The starting design is an antibody Fv that sits on the SH2 domain of human Ras and Rab interactor 2, with loops from both its heavy and light chains touching the target. Nothing here is measured in an experiment: all structures and binding effects are computational predictions.

Target: WLQLSLSEEEAAEVLQAQPPGIFLVHKSTKMQKKVLSLRLPCEFGAPLKEFAIKESTYTFSLEGSGISFADLFRLIAFYCISRDVLPFTLKLPY

Starting design: VH: QVQLQESGPGLVKPSQTLSLTCSFSGFSISKNFVQQGWIRQPSGKGLEWLAHISYDGDAYYNPSLKSRLTISKDTSKNQVSLKITSVTAADTAVYFCAHGDKIRDYFDYWGQGTLVTVSS VL: DIQMTQSTSSLSASVGDRVTITCRASQSIKRYLNWYQQKPGKAVKLLIYYTSNLQSGVPSRFSGSGSGTDYTLTISSLQQEDFATYFCQQTYDYPWTFGQGTKLEIK

The two are predicted to dock like this:
Amino acid sequence: WLQLSLSEEEAAEVLQAQPPGIFLVHKSTKMQKKVLSLRLPCEFGAPLKEFAIKESTYTFSLEGSGISFADLFRLIAFYCISRDVLPFTLKLPY
Amino acid sequence: QVQLQESGPGLVKPSQTLSLTCSFSGFSISKNFVQQGWIRQPSGKGLEWLAHISYDGDAYYNPSLKSRLTISKDTSKNQVSLKITSVTAADTAVYFCAHGDKIRDYFDYWGQGTLVTVSS
Amino acid sequence: DIQMTQSTSSLSASVGDRVTITCRASQSIKRYLNWYQQKPGKAVKLLIYYTSNLQSGVPSRFSGSGSGTDYTLTISSLQQEDFATYFCQQTYDYPWTFGQGTKLEIK
Repeated sequence: WLQLSLSEEEAAEVLQAQPPGIFLVHKSTKMQKKVLSLRLPCEFGAPLKEFAIKESTYTFSLEGSGISFADLFRLIAFYCISRDVLPFTLKLPY
Repeated sequence: QVQLQESGPGLVKPSQTLSLTCSFSGFSISKNFVQQGWIRQPSGKGLEWLAHISYDGDAYYNPSLKSRLTISKDTSKNQVSLKITSVTAADTAVYFCAHGDKIRDYFDYWGQGTLVTVSS
Repeated sequence: DIQMTQSTSSLSASVGDRVTITCRASQSIKRYLNWYQQKPGKAVKLLIYYTSNLQSGVPSRFSGSGSGTDYTLTISSLQQEDFATYFCQQTYDYPWTFGQGTKLEIK
């Protein structure tokens, strides 16, 4: 799921072939930060939504969340079981 | 069911701060996945997005006005406010507040708008 | 900034006509485009989001299409209440920007 070398277009192509709930963490040139790109169900209209990842020296969090994590793996593990600022829980990529 | 009402001064002198408030009824601005925004329309011109604030408190600003704008919310009053500092005649417009969906990035409920004139 | 251009500022049509309103972006907006309706003295109304999704409560005579830089709103059989100004909005990149509007008038 960690794909920092993919372009935004490559990340979108990978995700559009995947079922809803699948995600990638990649770097967004628009936002100049790491983003979590989430494959959305058709009821949302748009196929993808990007959530910015806030980084500090010691913490990672999704933008808008009051919950911080020591690393990306803990962040992803949490959002596989909890929605918080997400519309649904994450599913690991195949 | 959702009702939005803008409140503002009507007339503001140049160099002063413009303060606008939007009151919401029939809906909580703390609900997950919602957003509230401010859009203005100068006379005879198109719509200009100014700012929006999401349910989690994150604020987004039009870069062309960012240093002059502050969007905030008061969840206890179910209100969203906008301040614009150092106003000029270019800030004369109808100001709309809006409510919408943060995931889908739209505004589906708008207020009627309030005219703000920066005095000549 | 992404500029949104509605090349036609005013359109004249009759009740029952099929009307198409166009919107062009200065760069690809990847279908992140909404359509709004504005009437004098009334609140702005969302019609279409993400190019082609009809908002709840909007009549089925409204439809949207497009990709890349070119987008359209279509009204299949114009009704008296459809005379209004129509705006496109992109939400692909900040700042979010609107087209200048297309006023639909009675012929």

Numbering is sequential along each chain, and antibody residues are marked heavy or light. In CDR-H3, heavy Ile103 rests among target Leu40, Phe44, Phe51 and Pro87, while heavy Asp105 pairs with target Lys49. CDR-H1 and CDR-H2 reach the target loops around Pro87 and Gly64, and light chain tyrosines cover target Gly45 to Leu48. Each mutant is compared with its parent, the best design so far.

Light Tyr32 lies against target Ala46 and hydrogen-bonds to the Leu48 backbone. What does light Y32K do?

Result: It is predicted to be neutral, and the parent stays. The lysine makes no lasting contact, but heavy Tyr60 gains a hydrogen bond to target Glu63 and light Asn53 meets target Gly45, which may compensate.

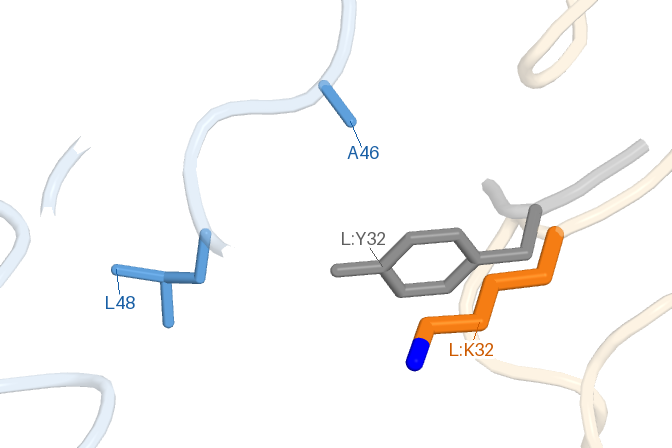
Light Y32K beside target Ala46 and Leu48, with the old side chain gray, the new one orange and target residues blue, as in all close-ups. These views use one predicted model apiece and draw its polar contacts as dashes; the discussion ignores those that don't recur across predictions.

Heavy Asn32 has no steady contact, while heavy Asp58 bonds to the target Gly64 backbone near the like-charged Glu63. How does a mutant with heavy N32R and D58K fare?

Result: Predicted affinity is much lower, and the mutant is dropped. It cannot be placed reliably on the target, so contacts cannot explain the loss or single out either mutation.

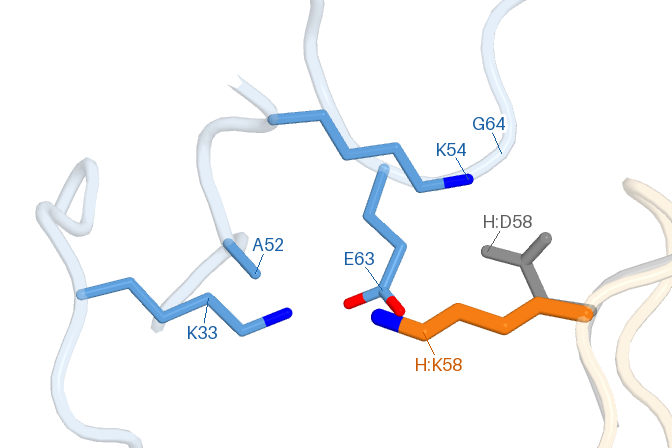
Heavy D58K, overlaid on the parent's pose, near target Lys54, Glu63 and Gly64.

Heavy Phe33 touches target Leu86 and Pro87; heavy Arg104 bonds to the backbone of target Glu43 and Phe44 and leans on Phe44. What follows from heavy F33Y and R104K?

Result: This mutant is expected to be a weaker binder and is set aside. Its pose is uncertain. The added hydroxyl may suit the nonpolar patch poorly, or lysine may fail to reproduce arginine's hydrogen bonds.

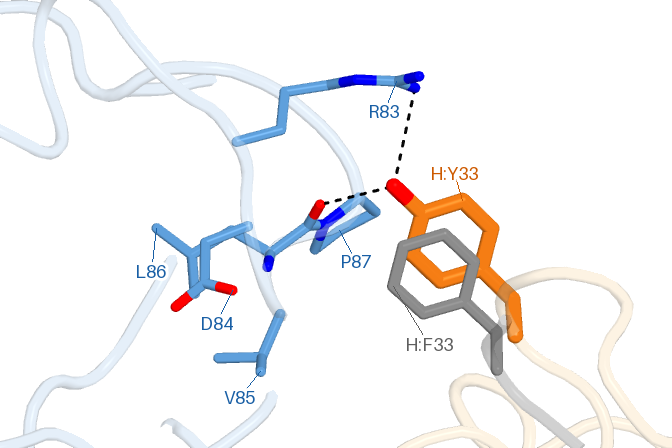
Heavy F33Y beside target Val85, Leu86 and Pro87.

Heavy Asp105 forms a salt bridge with target Lys49, and light Tyr92 meets target Lys30 through packing and a backbone hydrogen bond. What happens with heavy D105S and light Y92H?

Result: The pair is predicted to destabilize the complex and is not kept. No dependable pose emerges. Serine cannot form the salt bridge, a plausible cost, though the smaller histidine ring may also matter.

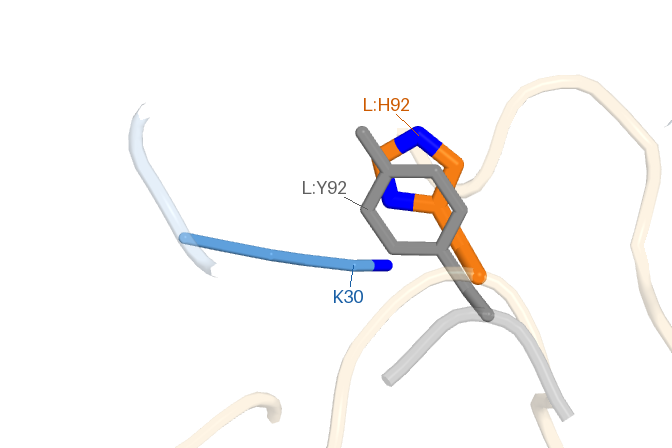
Light Y92H next to target Lys30.

Heavy Gln35 makes no regular contact, whereas heavy Arg104 holds target Glu43 and Phe44. What is the effect of heavy Q35L with R104S?

Result: The combination is predicted to be severely damaging, so the parent remains. The binding geometry is unresolved. Serine probably lacks arginine's reach, but leucine could also disturb the antibody's own structure.

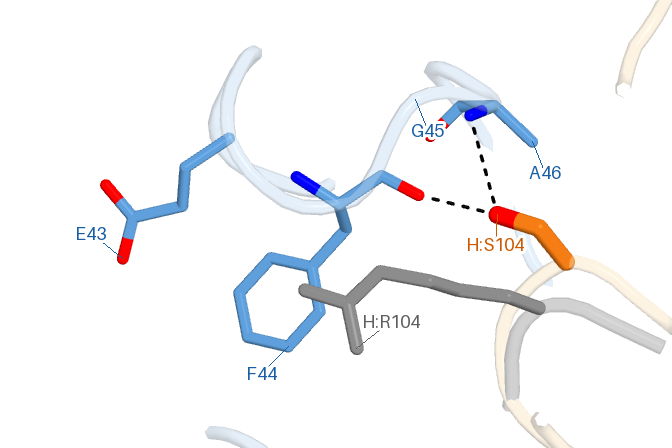
Heavy R104S beside target Glu43 to Ala46.

Heavy Phe33 rests on target Leu86 and Pro87, and heavy Lys102 bonds through its backbone to target Lys49, bringing positive charges close together. What do heavy F33L and K102F do?

Result: Predicted affinity is higher, and this mutant becomes the parent. Heavy Phe102 keeps the backbone bond and settles against target Phe51 and Glu63, while heavy Leu33 retains target Pro87. Exchanging repulsion for aromatic packing is a likely reason, although neither mutation is tested alone.

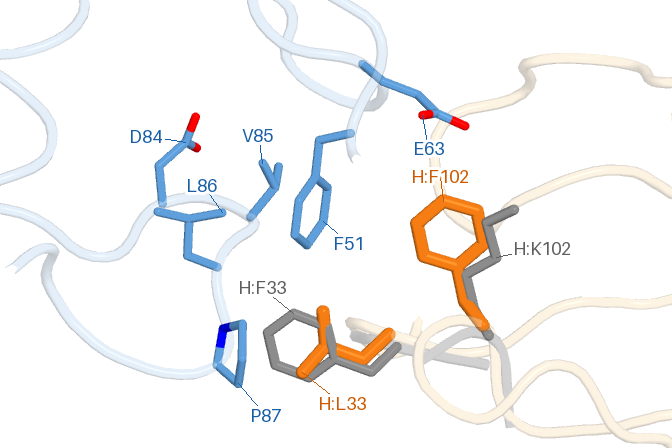
Heavy K102F and F33L with target Phe51, Glu63, Leu86 and Pro87.

Heavy Asp105 still pairs with target Lys49, and light Asp93 touches target Lys30. How do heavy D105W and light D93W affect the complex?

Result: They are predicted to destabilize it greatly and are discarded. The model yields no trustworthy pose. Removing the salt bridge is again a suspect, and either bulky ring might crowd the interface.

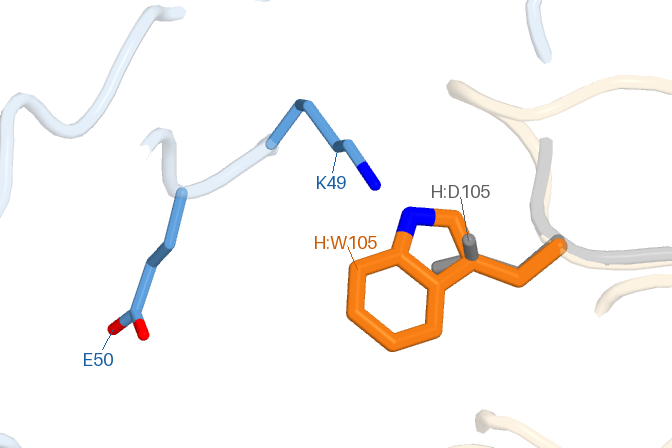
Heavy D105W, overlaid on the parent's pose, near target Lys49 and Glu50.

Heavy Tyr55 lies against target Val85 and hydrogen-bonds to its backbone. What comes of heavy Y55A?

Result: The mutation is predicted to be beneficial and is carried forward. Alanine has no persistent contact, but heavy Leu33 now reaches target Leu86. Removing the ring may let the neighbouring loop settle closer, outweighing the lost bond.

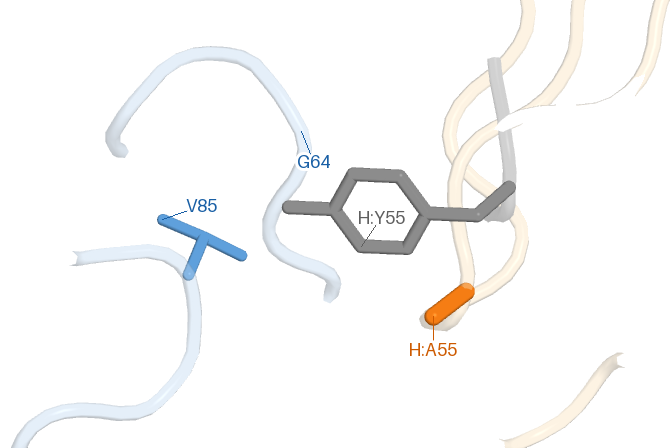
Heavy Y55A with target Gly64 and Val85.

Heavy Ile103 nestles among target Leu40, Phe44, Phe51 and Pro87, and light Tyr94 hydrogen-bonds to target Glu63. What about heavy I103T with light Y94F?

Result: The mutant is expected to be a far weaker binder and is dropped. Its placement is unclear. Threonine, smaller and more polar, probably fits the hydrophobic cluster poorly, while phenylalanine lacks tyrosine's bonding hydroxyl; either could contribute.

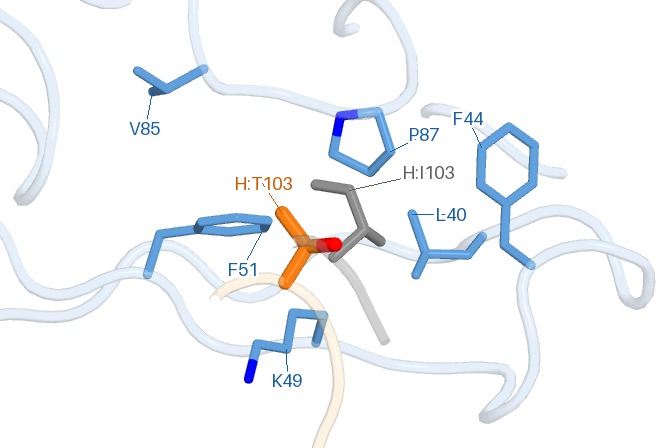
Heavy I103T among target Leu40, Phe44, Phe51 and Pro87.

Heavy Arg104 engages target Glu43 and Phe44, and light Tyr32 bonds to the target Leu48 backbone. How does heavy R104S fare alongside light Y32R?

Result: Predicted affinity is much lower, and the parent stands. Light Arg32 preserves its bond. Heavy Ser104 still bonds to target Phe44 but loses the packing there and the Glu43 bond. Hydrogen bonds from light Tyr92 to target Glu8 and from light Tyr94 to target Glu63 also disappear. Both mutants containing heavy R104S do badly, which suggests that arginine matters without proving it.

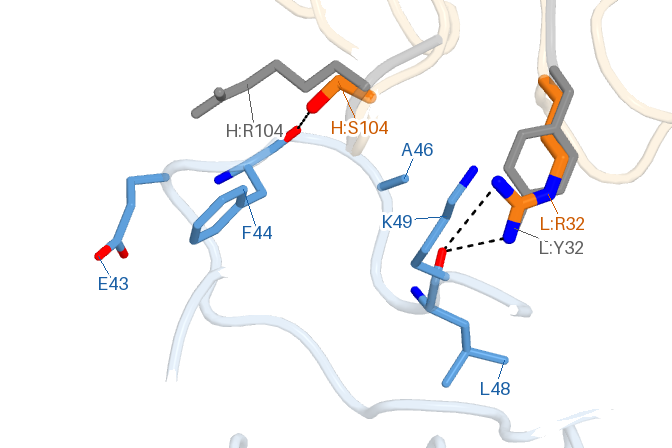
Heavy R104S and light Y32R with target Glu43, Phe44 and Leu48.

Heavy Ser54 touches target Gly64 and bonds to its backbone. What does heavy S54L change?

Result: It is predicted to be tolerated, with no clear gain, and is not adopted. Leucine lies against target Glu63. Heavy Asn32 meets target Val85, and heavy Asp56 leaves target Asp84 to pair with Lys54 and touch Gly64, while heavy Asp58 and Tyr60 lose packing. These shifts seem to cancel.

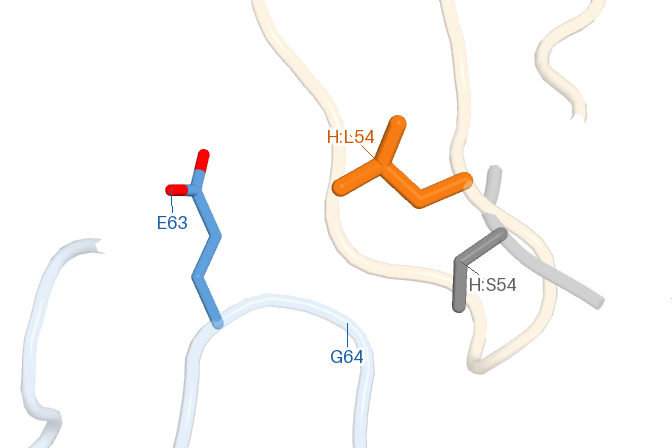
Heavy S54L beside target Glu63 and Gly64.

Heavy Asp56 touches target Ser65 near the like-charged Asp84, and light Tyr50 covers target Gly45, Ala46 and Pro47. What follows from heavy D56L and light Y50I?

Result: Together they are predicted to be strongly deleterious, and neither is kept. With no reliable pose, one possibility is that branched isoleucine cannot replace a flat ring along this target loop, though losing the aspartate may also be costly.

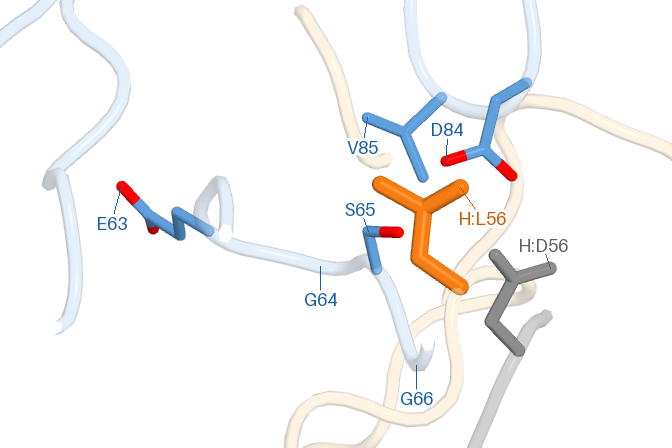
Heavy D56L, overlaid on the parent's pose, near target Ser65 and Asp84.

Heavy Asp58 now forms a salt bridge with target Lys54, heavy Tyr60 rests on target Glu63, and both bond to the target Gly64 backbone. What happens with heavy D58R and Y60T?

Result: Predicted affinity is far lower, so the parent is retained. Heavy Arg58 touches target Glu63 and Gly64 and bonds to the Ser65 backbone, but sits near the positive Lys54. Heavy Thr60 is out of steady contact, and heavy Leu33 and Ser54 lose packing. Charge repulsion and the missing ring may both contribute.

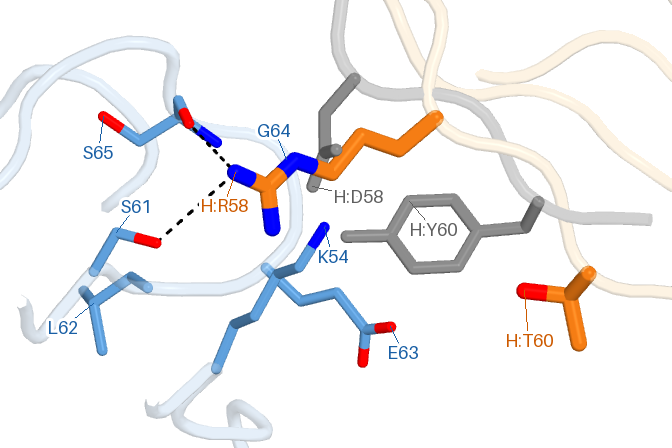
Heavy D58R and Y60T with target Lys54, Glu63, Gly64 and Ser65.

With heavy Asp58 on target Lys54 and Gly64, and light Tyr50 over target Gly45 to Pro47, what do heavy D58E and light Y50M do?

Result: This mutant is expected to be a much weaker binder and is set aside. Its pose is undetermined. Glutamate keeps the charge but may be too long, and losing the light Tyr50 ring again accompanies a large drop.

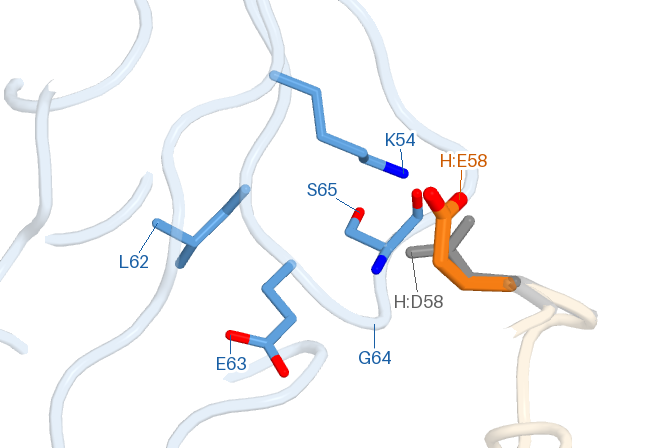
Heavy D58E, overlaid on the parent's pose, near target Lys54 and Gly64.

Heavy Tyr60 contacts target Glu63 and the Gly64 backbone, while light Asp93 lies against target Lys30. How do heavy Y60W and light D93I fare?

Result: They are predicted to be advantageous, and both are kept. Heavy Trp60 hydrogen-bonds to target Glu63 and covers Glu63 and Gly64; light Ile93 stays on target Lys30. Heavy Asp56 gains a bond to the target Gly66 backbone, while heavy Phe102 and light Tyr94 let go of target Glu63. The broader ring may fit this loop better, or isoleucine may suit the lysine's hydrocarbon stem.

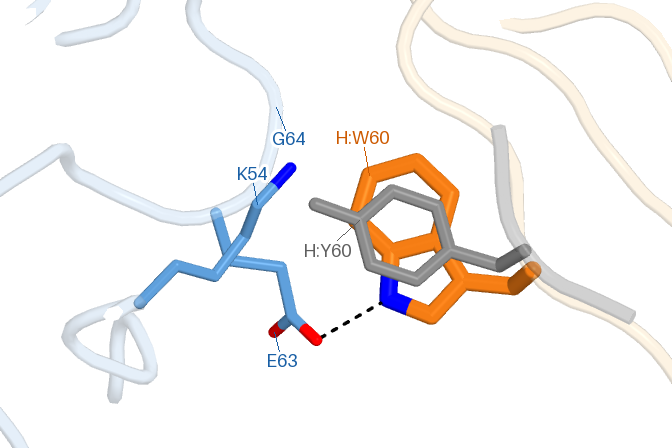
Heavy Y60W with target Lys54, Glu63 and Gly64.

The best design overall carries heavy F33L, Y55A, Y60W and K102F with light D93I, and its predicted affinity is far higher than that of the starting design.

Final design: VH: QVQLQESGPGLVKPSQTLSLTCSFSGFSISKNLVQQGWIRQPSGKGLEWLAHISADGDAWYNPSLKSRLTISKDTSKNQVSLKITSVTAADTAVYFCAHGDFIRDYFDYWGQGTLVTVSS VL: DIQMTQSTSSLSASVGDRVTITCRASQSIKRYLNWYQQKPGKAVKLLIYYTSNLQSGVPSRFSGSGSGTDYTLTISSLQQEDFATYFCQQTYIYPWTFGQGTKLEIK

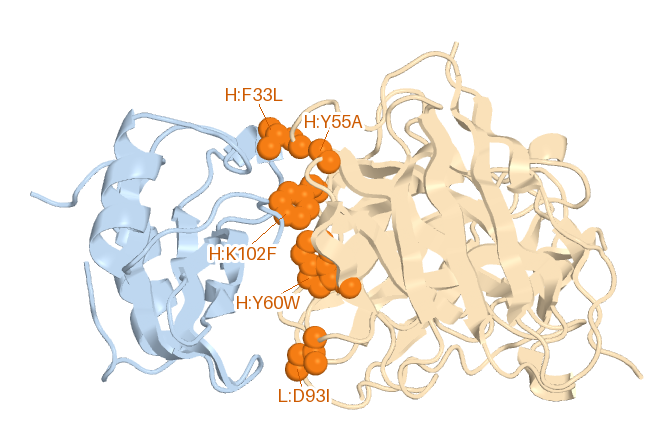
The whole final complex, with the target pale blue, the binder pale orange and side chains that differ from the start as orange spheres.

For this target, the predictions favor a hydrophobic centre, with heavy Phe102 and Ile103 at the patch around target Phe51 and heavy Leu33 on target Val85 to Pro87. Around it, they favor a long hydrogen-bond donor, arginine, at heavy 104, and aspartates at heavy 105 and 58 facing target Lys49 and Lys54. Aromatic rings suit the glycine-containing loops: light Tyr50 over target Gly45 to Pro47, and heavy Trp60 over target Glu63 and Gly64. Small alanine is preferred to tyrosine at heavy 55, while light Tyr92 and Ile93 supply packing against target Lys30.

Since most mutations come in pairs, the cautions are inferences too. The predictions argue against positive charges at heavy 58 or 102, a polar residue at heavy 103, a shorter side chain at heavy 104, and loss of either the acid at heavy 105 or the ring at light 50.